# Substitutions in a minibinder against a Streptomyces acyl carrier protein

The target is an acyl carrier protein from Streptomyces.

Target sequence: MSSVSGPDLHECLVAHIAEQTALPPEELLPERTFRELDIDSLALVELIVAIENDTGLDLPPELPGVDRDTTLAEAARVLETLSVTAARAPGEGPGEADAGVPHARG

Starting binder sequence: MSPELRREIARRIRRALEERGDRGPREAERILRKFWEGLRGEFDEEELREFREILRDAFDEFVRRRRR

The two are predicted to dock like this:
Amino acid sequence: MSSVSGPDLHECLVAHIAEQTALPPEELLPERTFRELDIDSLALVELIVAIENDTGLDLPPELPGVDRDTTLAEAARVLETLSVTAARAPGEGPGEADAGVPHARG
Amino acid sequence: MSPELRREIARRIRRALEERGDRGPREAERILRKFWEGLRGEFDEEELREFREILRDAFDEFVRRRRR
């Protein structure tokens, strides 16, 4: 039987929101929306940057399907989906130098 | 935009650049691009012009500090 797994992106998101809003975590229910929490577009970008800093992921500047009427649970699910896709990003291609121009002397 | 909003935005962007432990011009540029892409739809043409200057100033300051 395995031990307990680590924190998820939902907890990461909530922690950063709590710091930005100075609200207790008890008010950051998964059904609350960003609009209800008075979180604007600047704050959303700041959250993205903070999450990238914590996770090492490269997230888009606008989360797909996420706006101010999105709930915290929905946003966390979008982040989880992106984390799997970003972790599997097409970095598996052969690592090759772009030759571009041949080095010829004539 | 209002002078208060301009200062607020500039301060928060500058703070985001400072919080990176791994500072480099590439990283700073990536962060600033994220702010640009995420917010440009919120501003009118005049505000975008001002926002672009805020980002440029933040980048120049970041580079200047890194010389040391």

All structures and changes in binding described here come from computation, not measurement.

## The target's Leu42 patch and Asn53

The first candidate carries Arg20Gln/Leu39Phe. In the starting binder, Arg20 on helix 1 lies against target Asn53, and Leu39 on helix 2 against target Ser41 and Leu42. According to the structural model, the pair decreases binding. The binder adopts a different pose in which neither new residue keeps a stable contact. The phenylalanine ring may fit poorly where leucine sat, although the two effects cannot be separated.

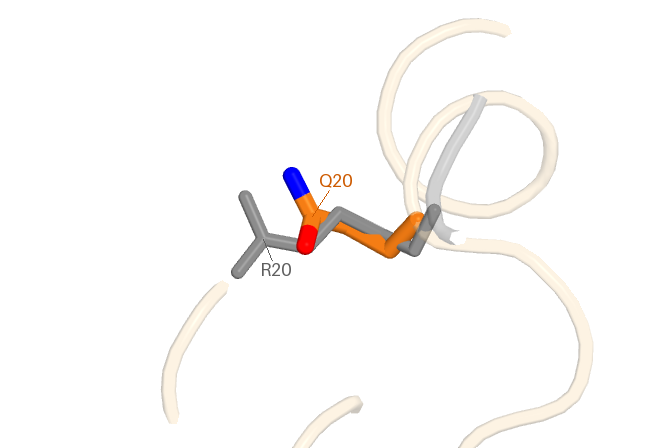
Arg20Gln, with no target residue near enough to draw; close-ups show the old side chain in gray, the new one in orange and target residues in blue. These views use one predicted model apiece and draw its polar contacts as dashes; some don't hold up in repeat predictions, and the text doesn't count them.

Glu19Arg/Arg20Gln/Arg23Gly/Arg26Ala also derives from the starting design. Binder Glu19 grazes target Asn53 and Arg20 rests on it, while Arg23, in a loop, and Arg26, on helix 2, have no lasting contact. Predicted binding is better than that of the parent, and this candidate becomes the new parent. Arg19 lightly touches target His16, Ala50 and Asn53, Gln20 only brushes Asn53, and the other two remain unengaged. These faint contacts do not explain the gain, though a positive charge at position 19 may suit the acidic target.

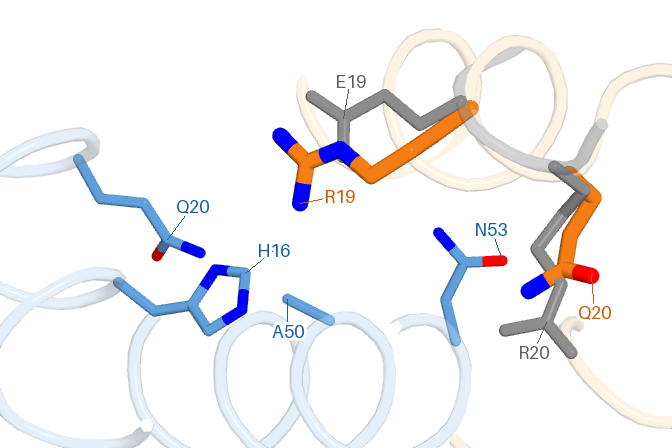
Arg20Gln and Glu19Arg beside target His16, Gln20, Ala50 and Asn53.

Next comes Arg15Gln/Glu37Asn/Leu39Tyr/Arg67Phe. In the parent, Arg15 forms a salt bridge with target Glu46, Glu37 rests on target Pro61, and Leu39 covers target Ser41, Leu42 and Val45; Arg67, on helix 3, is outside the interface. Under this variant, the modelled interaction is strongly disfavoured. The pose shifts, Gln15 disengages, and Tyr39 keeps Ser41 and Leu42 but loses Val45. Asn37 still meets Pro61, and Phe67 stays clear. The lost ion pair and the bulkier side chain at position 39 are both plausible causes.

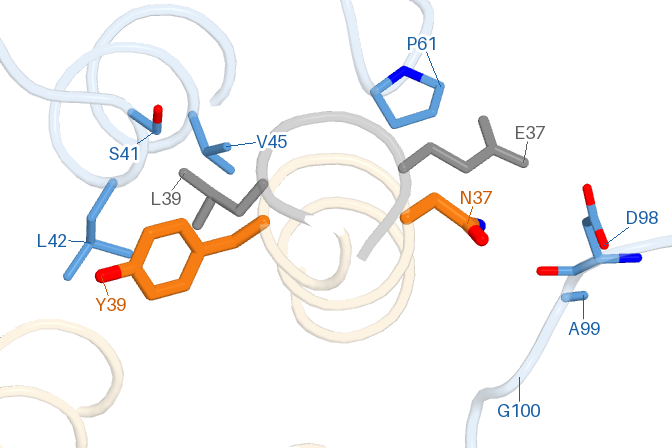
Leu39Tyr and Glu37Asn near target Ser41, Leu42, Val45 and Pro61.

## Binder helix 1 and target Glu46

In Arg12Gln/Ala16Leu/Glu27Lys/Asp60Ser, the binder gives up Arg12, which lies across target Leu42 and Glu46 and pairs with the Glu46 carboxylate. Ala16 skims target Val49, and Glu27 and Asp60 make no stable contact. The predicted hold on the target is much looser, and no reliable pose emerges. Glutamine cannot form a salt bridge, and leucine may crowd a space that accommodates alanine.

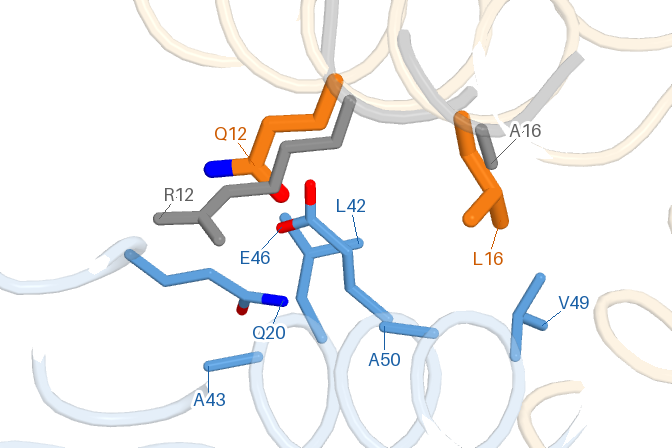
Arg12Gln and Ala16Leu, laid onto the parent's pose, near target Leu42, Ala43, Glu46 and Val49.

Ile9Val/Arg12Gln/Gln20Leu/Arg30Lys again replaces binder Arg12. It also alters Ile9, which contacts target Leu42, Gln20, at the edge of target Asn53, and Arg30, which forms salt bridges with target Glu52 and Asp58. Together, the substitutions sharply decrease predicted affinity, and the binder cannot be placed with confidence. Arg12Gln is shared with the previous candidate, which suggests that the charge matters without isolating its effect.

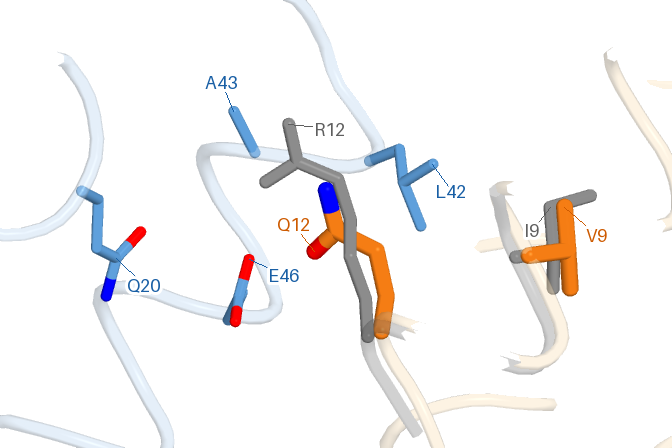
Arg12Gln and Ile9Val, laid onto the parent's pose, near target Gln20, Leu42, Ala43 and Glu46.

## Binder helix 2 from target Val45 to Pro61

Phe35Ile/Glu37Leu changes two residues on helix 2. The parent's Phe35 spans target Leu42, Val45 and Glu46, and its Glu37 sits on target Pro61. Modelling suggests that the binder loses affinity. Ile35 retains Leu42 and Val45 but not Glu46, while Leu37 stays on Pro61. The pose moves, and the binder also loses the packing of Ile9 on Leu42 and of Arg12 on Glu46, along with the salt bridge from Arg30 to Asp58. This wider rearrangement may cost more than either local change.

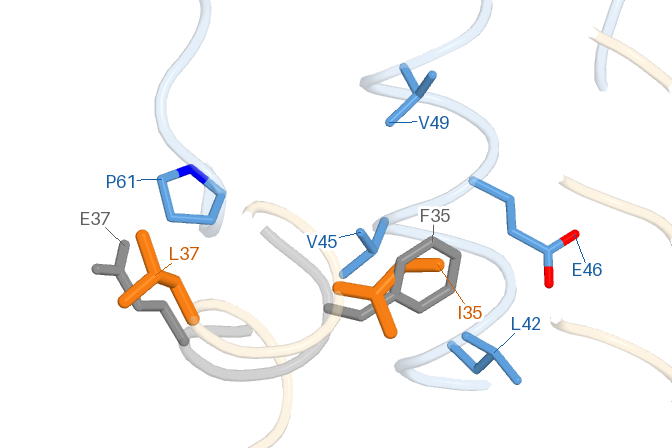
Phe35Ile and Glu37Leu with target Leu42, Val45, Glu46, Val49 and Pro61.

Arg19Glu/Ile31Arg/Phe35Ile/Arg67Asn combines the same substitution of Phe35 with three others. Binder Arg19 lightly meets target His16, Ala50 and Asn53, Ile31 sits against target Val49, and Arg67 is uninvolved. According to the structural model, binding decreases greatly, with no dependable pose. Arg31 probably forces a charge onto a nonpolar contact, and Glu19 restores a negative charge near an acidic surface.

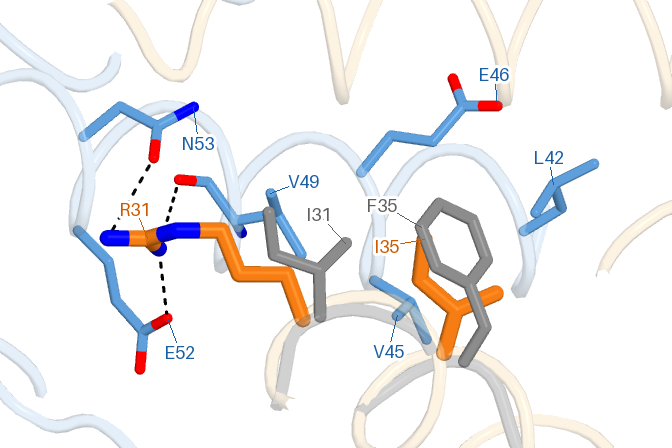
Phe35Ile and Ile31Arg near target Leu42, Val45, Glu46, Val49 and Glu52.

The following candidate is Ala16Pro/Glu37Gln/Gly38Leu/Leu39Ile. In the parent, Ala16 grazes target Val49, Glu37 meets target Pro61, Gly38 just reaches target Val45, Pro61 and Glu62, and Leu39 covers target Ser41, Leu42 and Val45. Computed binding is far worse than that of the parent, and the complex has no well-defined arrangement. Proline is likely to disrupt helix 1, and leucine may not fit where glycine lets helix 2 approach the target.

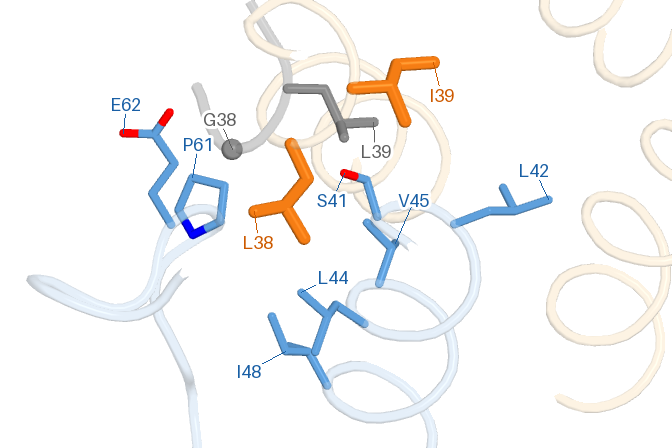
Gly38Leu and Leu39Ile among target Ser41, Leu42, Val45, Pro61 and Glu62.

Arg12Lys/Arg30Tyr/Phe35Tyr/Glu42His alters contacts across the interface. Binder Arg12 and Phe35 both engage target Leu42 and Glu46, with Phe35 also on Val45. Arg30 pairs with target Glu52 and Asp58, and Glu42 hydrogen-bonds to target Ser41. The interaction is predicted to be disfavoured. In a shifted pose, Lys12 keeps the salt bridge, but neither it nor Tyr35 packs against Glu46. Tyr30 contacts both of its acidic partners through hydrogen bonds and packing, and His42 stays against Ser41 but hydrogen-bonds to target Glu62 instead. Neutral hydrogen bonds may be poor replacements for the ion pairs of Arg30.

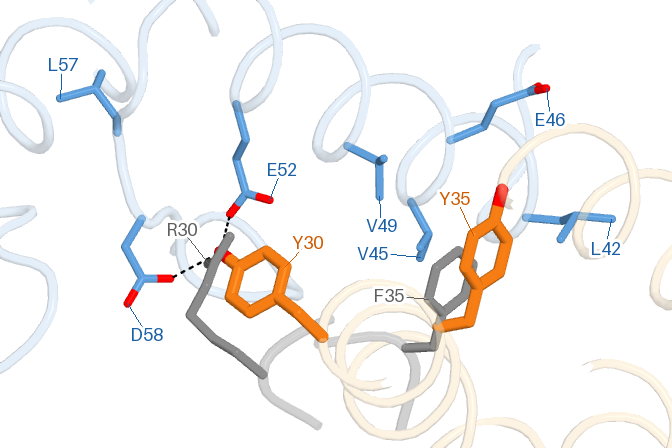
Arg30Tyr and Phe35Tyr with target Leu42, Val45, Glu46, Glu52 and Asp58.

Arg12Asn/Ala16Val/Arg30Tyr/Glu37Arg replaces the binder arginines that pair with target Glu46 and with Glu52 and Asp58, as well as Ala16 near target Val49 and Glu37 on target Pro61. The modelled hold is far looser, and no trustworthy pose is found. Removing salt bridges from both helices at once is a likely cause, and valine is also less suited to a helix than alanine.

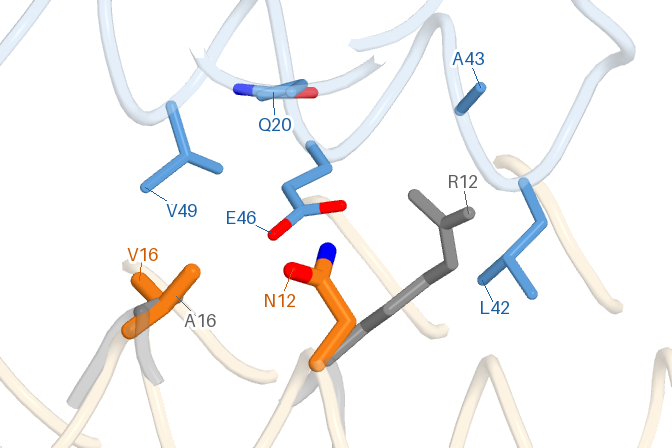
Arg12Asn and Ala16Val, laid onto the parent's pose, near target Leu42, Ala43, Glu46 and Val49.

Arg15Lys/Gln20Asn/Phe35Val/Glu37Trp affects the binder's Arg15 salt bridge to target Glu46, the slight contact of Gln20 with target Asn53, the Phe35 packing around target Val45, and Glu37 on target Pro61. The change greatly decreases predicted affinity and leaves the binder's position uncertain. Valine may be too small to fill the space of the Phe35 ring, but any of the other substitutions could contribute.

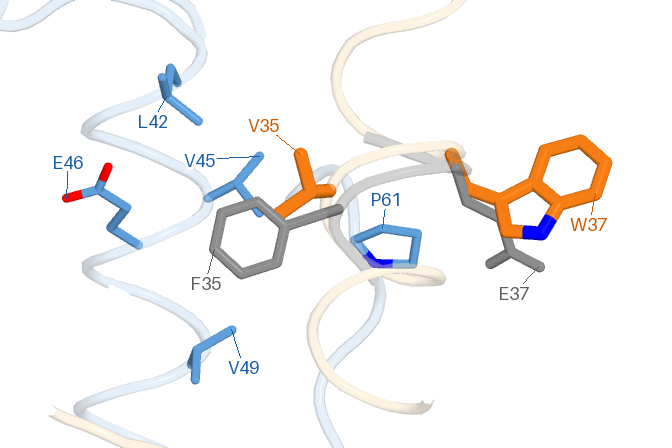
Phe35Val and Glu37Trp near target Leu42, Val45, Glu46, Val49 and Pro61.

In Ile9Leu/Glu18Ala/Arg33Asn/Phe35Ile, two of the replaced binder residues touch the target: Ile9 at Leu42, and Phe35 at Leu42, Val45 and Glu46. Modelling suggests that the binder roughly retains its affinity, and the parent is kept. Leu9 only brushes Leu42, Ile35 holds Leu42 and Val45, and Ala18 and Asn33 stay out of contact. Binder Arg12 no longer packs against Glu46, nor Glu42 against target Ser41. Isoleucine can therefore serve at position 35 in some settings, perhaps because it preserves the nonpolar contacts.

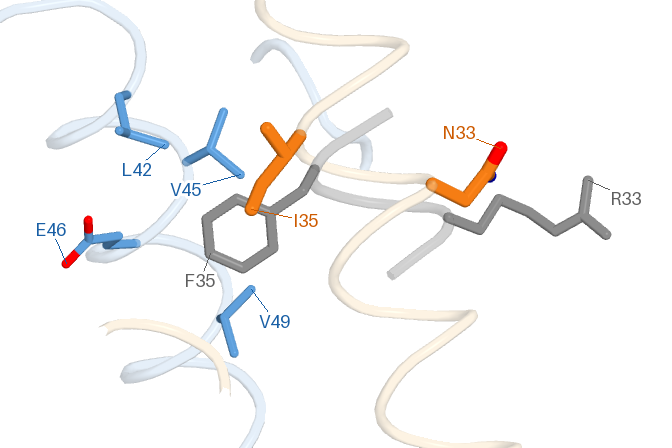
Phe35Ile and Arg33Asn, with target Leu42, Val45, Glu46 and Val49.

Glu37Tyr/Val63Ala replaces the binder residue on target Pro61 and a helix 3 residue with no lasting target contact. According to the structural model, binding is essentially unaffected, so neither substitution is carried forward. Tyr37 lies on Pro61 and Ala63 remains unengaged, while the pose shifts and binder Leu39 loses target Val45. The proline contact appears to accept quite different side chains.

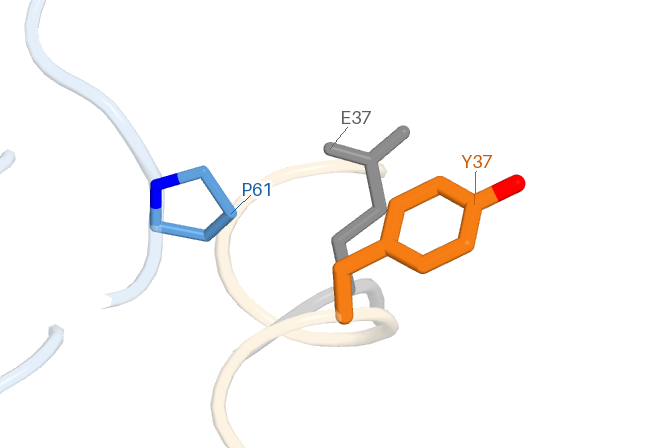
Glu37Tyr beside target Pro61.

## Around target Val49 and Glu52

The next candidate carries Gln20His/Glu27Gln/Glu37Leu/Arg68Gln. The parent's Gln20 only skims target Asn53, its Glu37 rests on target Pro61, and Glu27 and the terminal Arg68 have no stable partners. Predicted binding is better than that of the parent, which this candidate replaces. His20 settles against target Val49 and Ala50, Gln27 brushes Asn53, Leu37 keeps Pro61, and Gln68 stays free. Binder Arg12 loses its packing on target Glu46, and Leu39 its packing on target Val45. The added ring contact and the removal of two carboxylates near an acidic target may both help. Glu37Leu also appeared in a weaker candidate, so it cannot be credited alone.

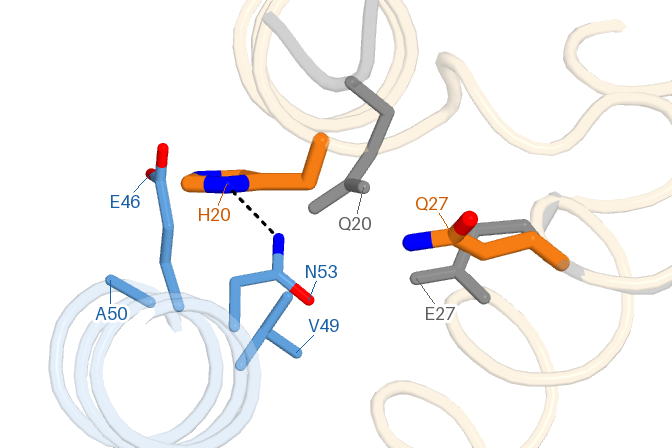
Gln20His and Glu27Gln with target Glu46, Val49, Ala50 and Asn53.

Arg30Tyr/Ile31Leu/Glu42Asp/Arg67Lys is built on this parent, in which Arg30 pairs with target Glu52 and Asp58, Ile31 contacts target Val49, Glu42 both packs against and hydrogen-bonds to target Ser41, and Arg67 is free. Under this variant, the computed interaction is disfavoured. Tyr30 offers only a hydrogen bond to Glu52, and binder Lys34 stops packing against that residue. Leu31 keeps Val49, the shorter Asp42 keeps only its hydrogen bond, and Lys67 makes no contact. Losing the charge at position 30 is again a plausible cost.

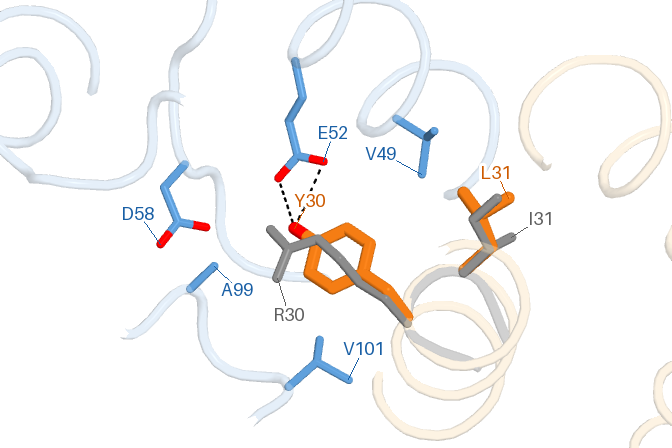
Arg30Tyr and Ile31Leu near target Val49, Glu52 and Asp58.

Phe35Pro/Leu39Gln substitutes two binder residues that share target Leu42, with Phe35 also on target Val45 and Glu46, and Leu39 on target Ser41. The predicted hold is much looser, and no credible pose results. Proline probably distorts helix 2 while removing the ring, and glutamine brings a polar amide to a nonpolar patch.

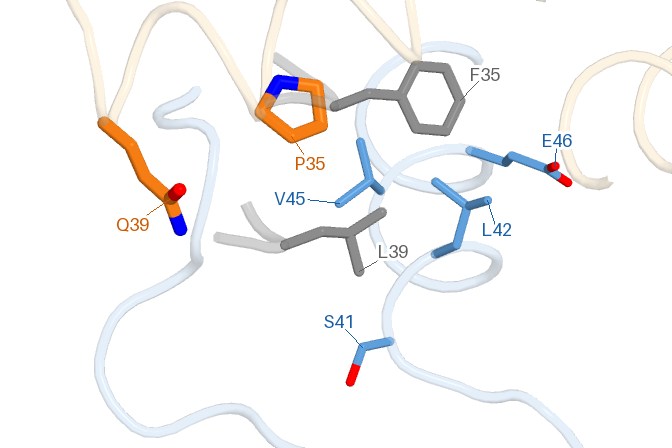
Phe35Pro and Leu39Gln near target Ser41, Leu42, Val45 and Glu46.

Arg30Asp/Gly38Pro replaces the binder arginine facing target Glu52 and Asp58, and the glycine close to target Val45, Pro61 and Glu62. The pair steeply decreases modelled affinity, and the binder's placement is unresolved. Aspartate would be expected to repel the acidic pair, and proline to strain helix 2 at a point of close approach.

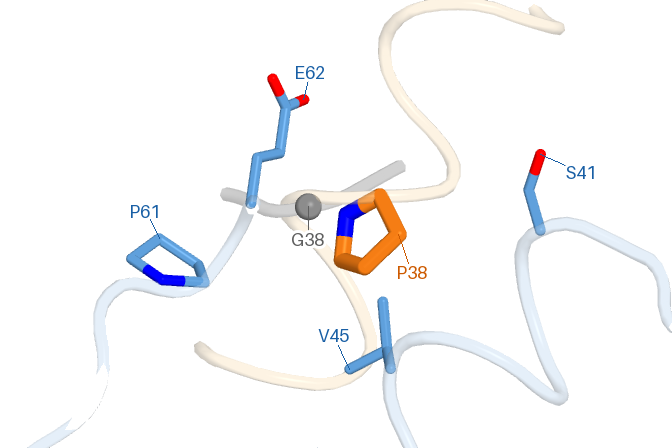
Gly38Pro, laid onto the parent's pose, near target Ser41, Val45, Pro61 and Glu62.

## The binder's periphery and position 20

Gly21Ala/Arg40Glu changes a residue in the loop after helix 1 and another on helix 2, neither in stable contact with the target. Modelling suggests that the binder gains affinity, and the candidate becomes the parent. Both positions remain out of contact, but binder His20 now also packs against target Glu46. Direct contacts do not account for the result; alanine may steady the backbone beside His20.

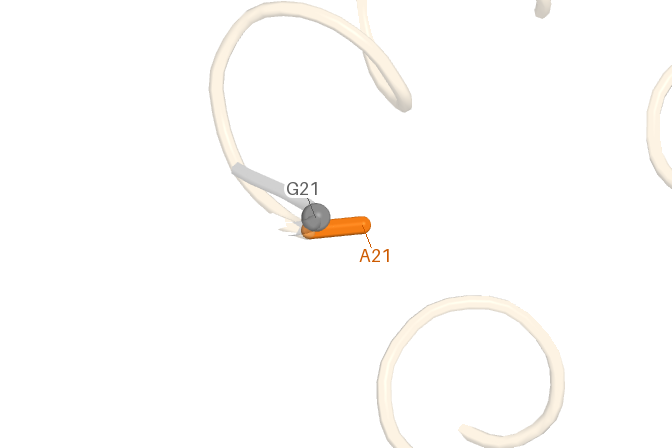
Gly21Ala, with no target residue near enough to draw.

His20Gln/Phe59Thr follows. The parent's His20 lies against target Glu46, Val49 and Ala50, hydrogen-bonds to Glu46 and makes a backbone hydrogen bond with Asn53, whereas Phe59 on helix 3 has no lasting target contact. According to the structural model, binding decreases greatly. Gln20 contacts Val49 and hydrogen-bonds to Asn53, but loses Glu46 and Ala50. Binder Ala16 loses its packing on Glu46, and Lys34 on Val45. New contacts from Arg12 to Glu46 and from Arg30 to Glu52 do not compensate. The histidine ring may fit better here, but earlier parents tolerated glutamine, and Phe59Thr could weaken the binder's own core.

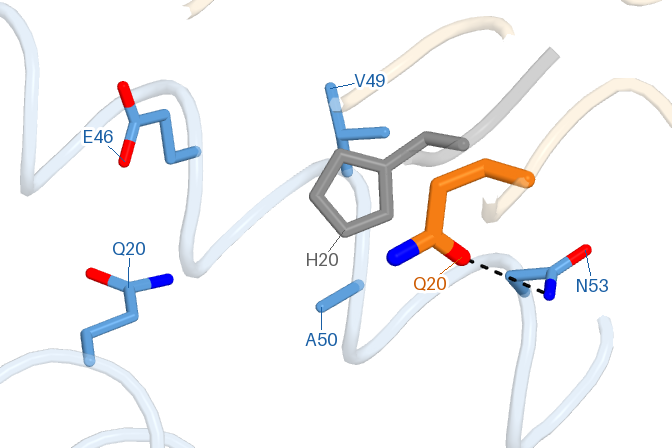
His20Gln with target Gln20, Glu46, Val49, Ala50 and Asn53.

## The interface as a whole

The best design is the parent produced by Gly21Ala/Arg40Glu. It differs from the start by Glu19Arg/Arg20His/Gly21Ala/Arg23Gly/Arg26Ala/Glu27Gln/Glu37Leu/Arg40Glu/Arg68Gln, and is predicted to bind far better, with a confidently modelled interface.

Final binder sequence: MSPELRREIARRIRRALERHADGGPAQAERILRKFWLGLEGEFDEEELREFREILRDAFDEFVRRRRQ

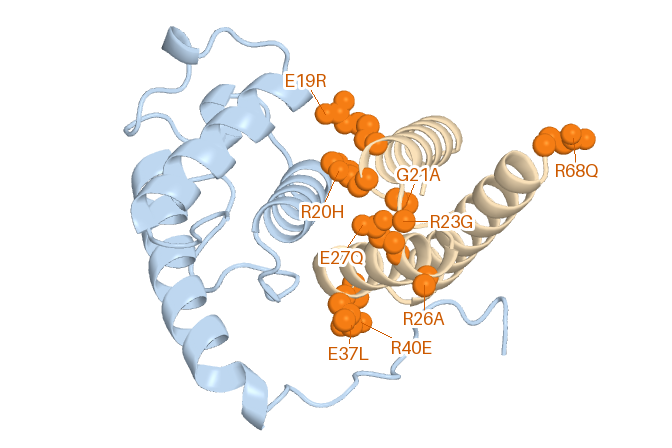
The final complex, with the target in pale blue, the binder in pale orange and side chains that differ from the start as orange spheres.

The predictions favor nonpolar side chains over the target's Leu42, Val45 and Val49, supplied by binder Ile13, Ile31, Phe35 and Leu39. Position 35 can sometimes accept isoleucine, whereas every candidate that replaces Leu39 fares worse. Binder Leu37 covers target Pro61, a contact open to several kinds of side chain.

Around this patch, the predictions favor positive charges facing the target's acids. In the final model, binder Arg12 pairs with target Asp40, Arg19 with target Glu19 and Glu46, and Lys34 with target Glu52. Lys34, which is never varied, also hydrogen-bonds to the backbone of target Leu59. Binder Arg15 and Arg30 form salt bridges in earlier models only, yet no candidate benefits from replacing them. Binder His20 combines packing on target Val49 and Ala50 with hydrogen bonding to Glu46, while binder Gln27 and Glu42 supply hydrogen bonds to target Asn53 and Ser41, respectively.

The predictions argue against prolines within the binder's contact helices, larger side chains at Ala16 and Gly38, charged or polar groups at positions 31 and 39, and loss of positive charge at positions 12 and 30. Because every candidate combines substitutions, these preferences are inferred from recurring patterns and not from isolated changes.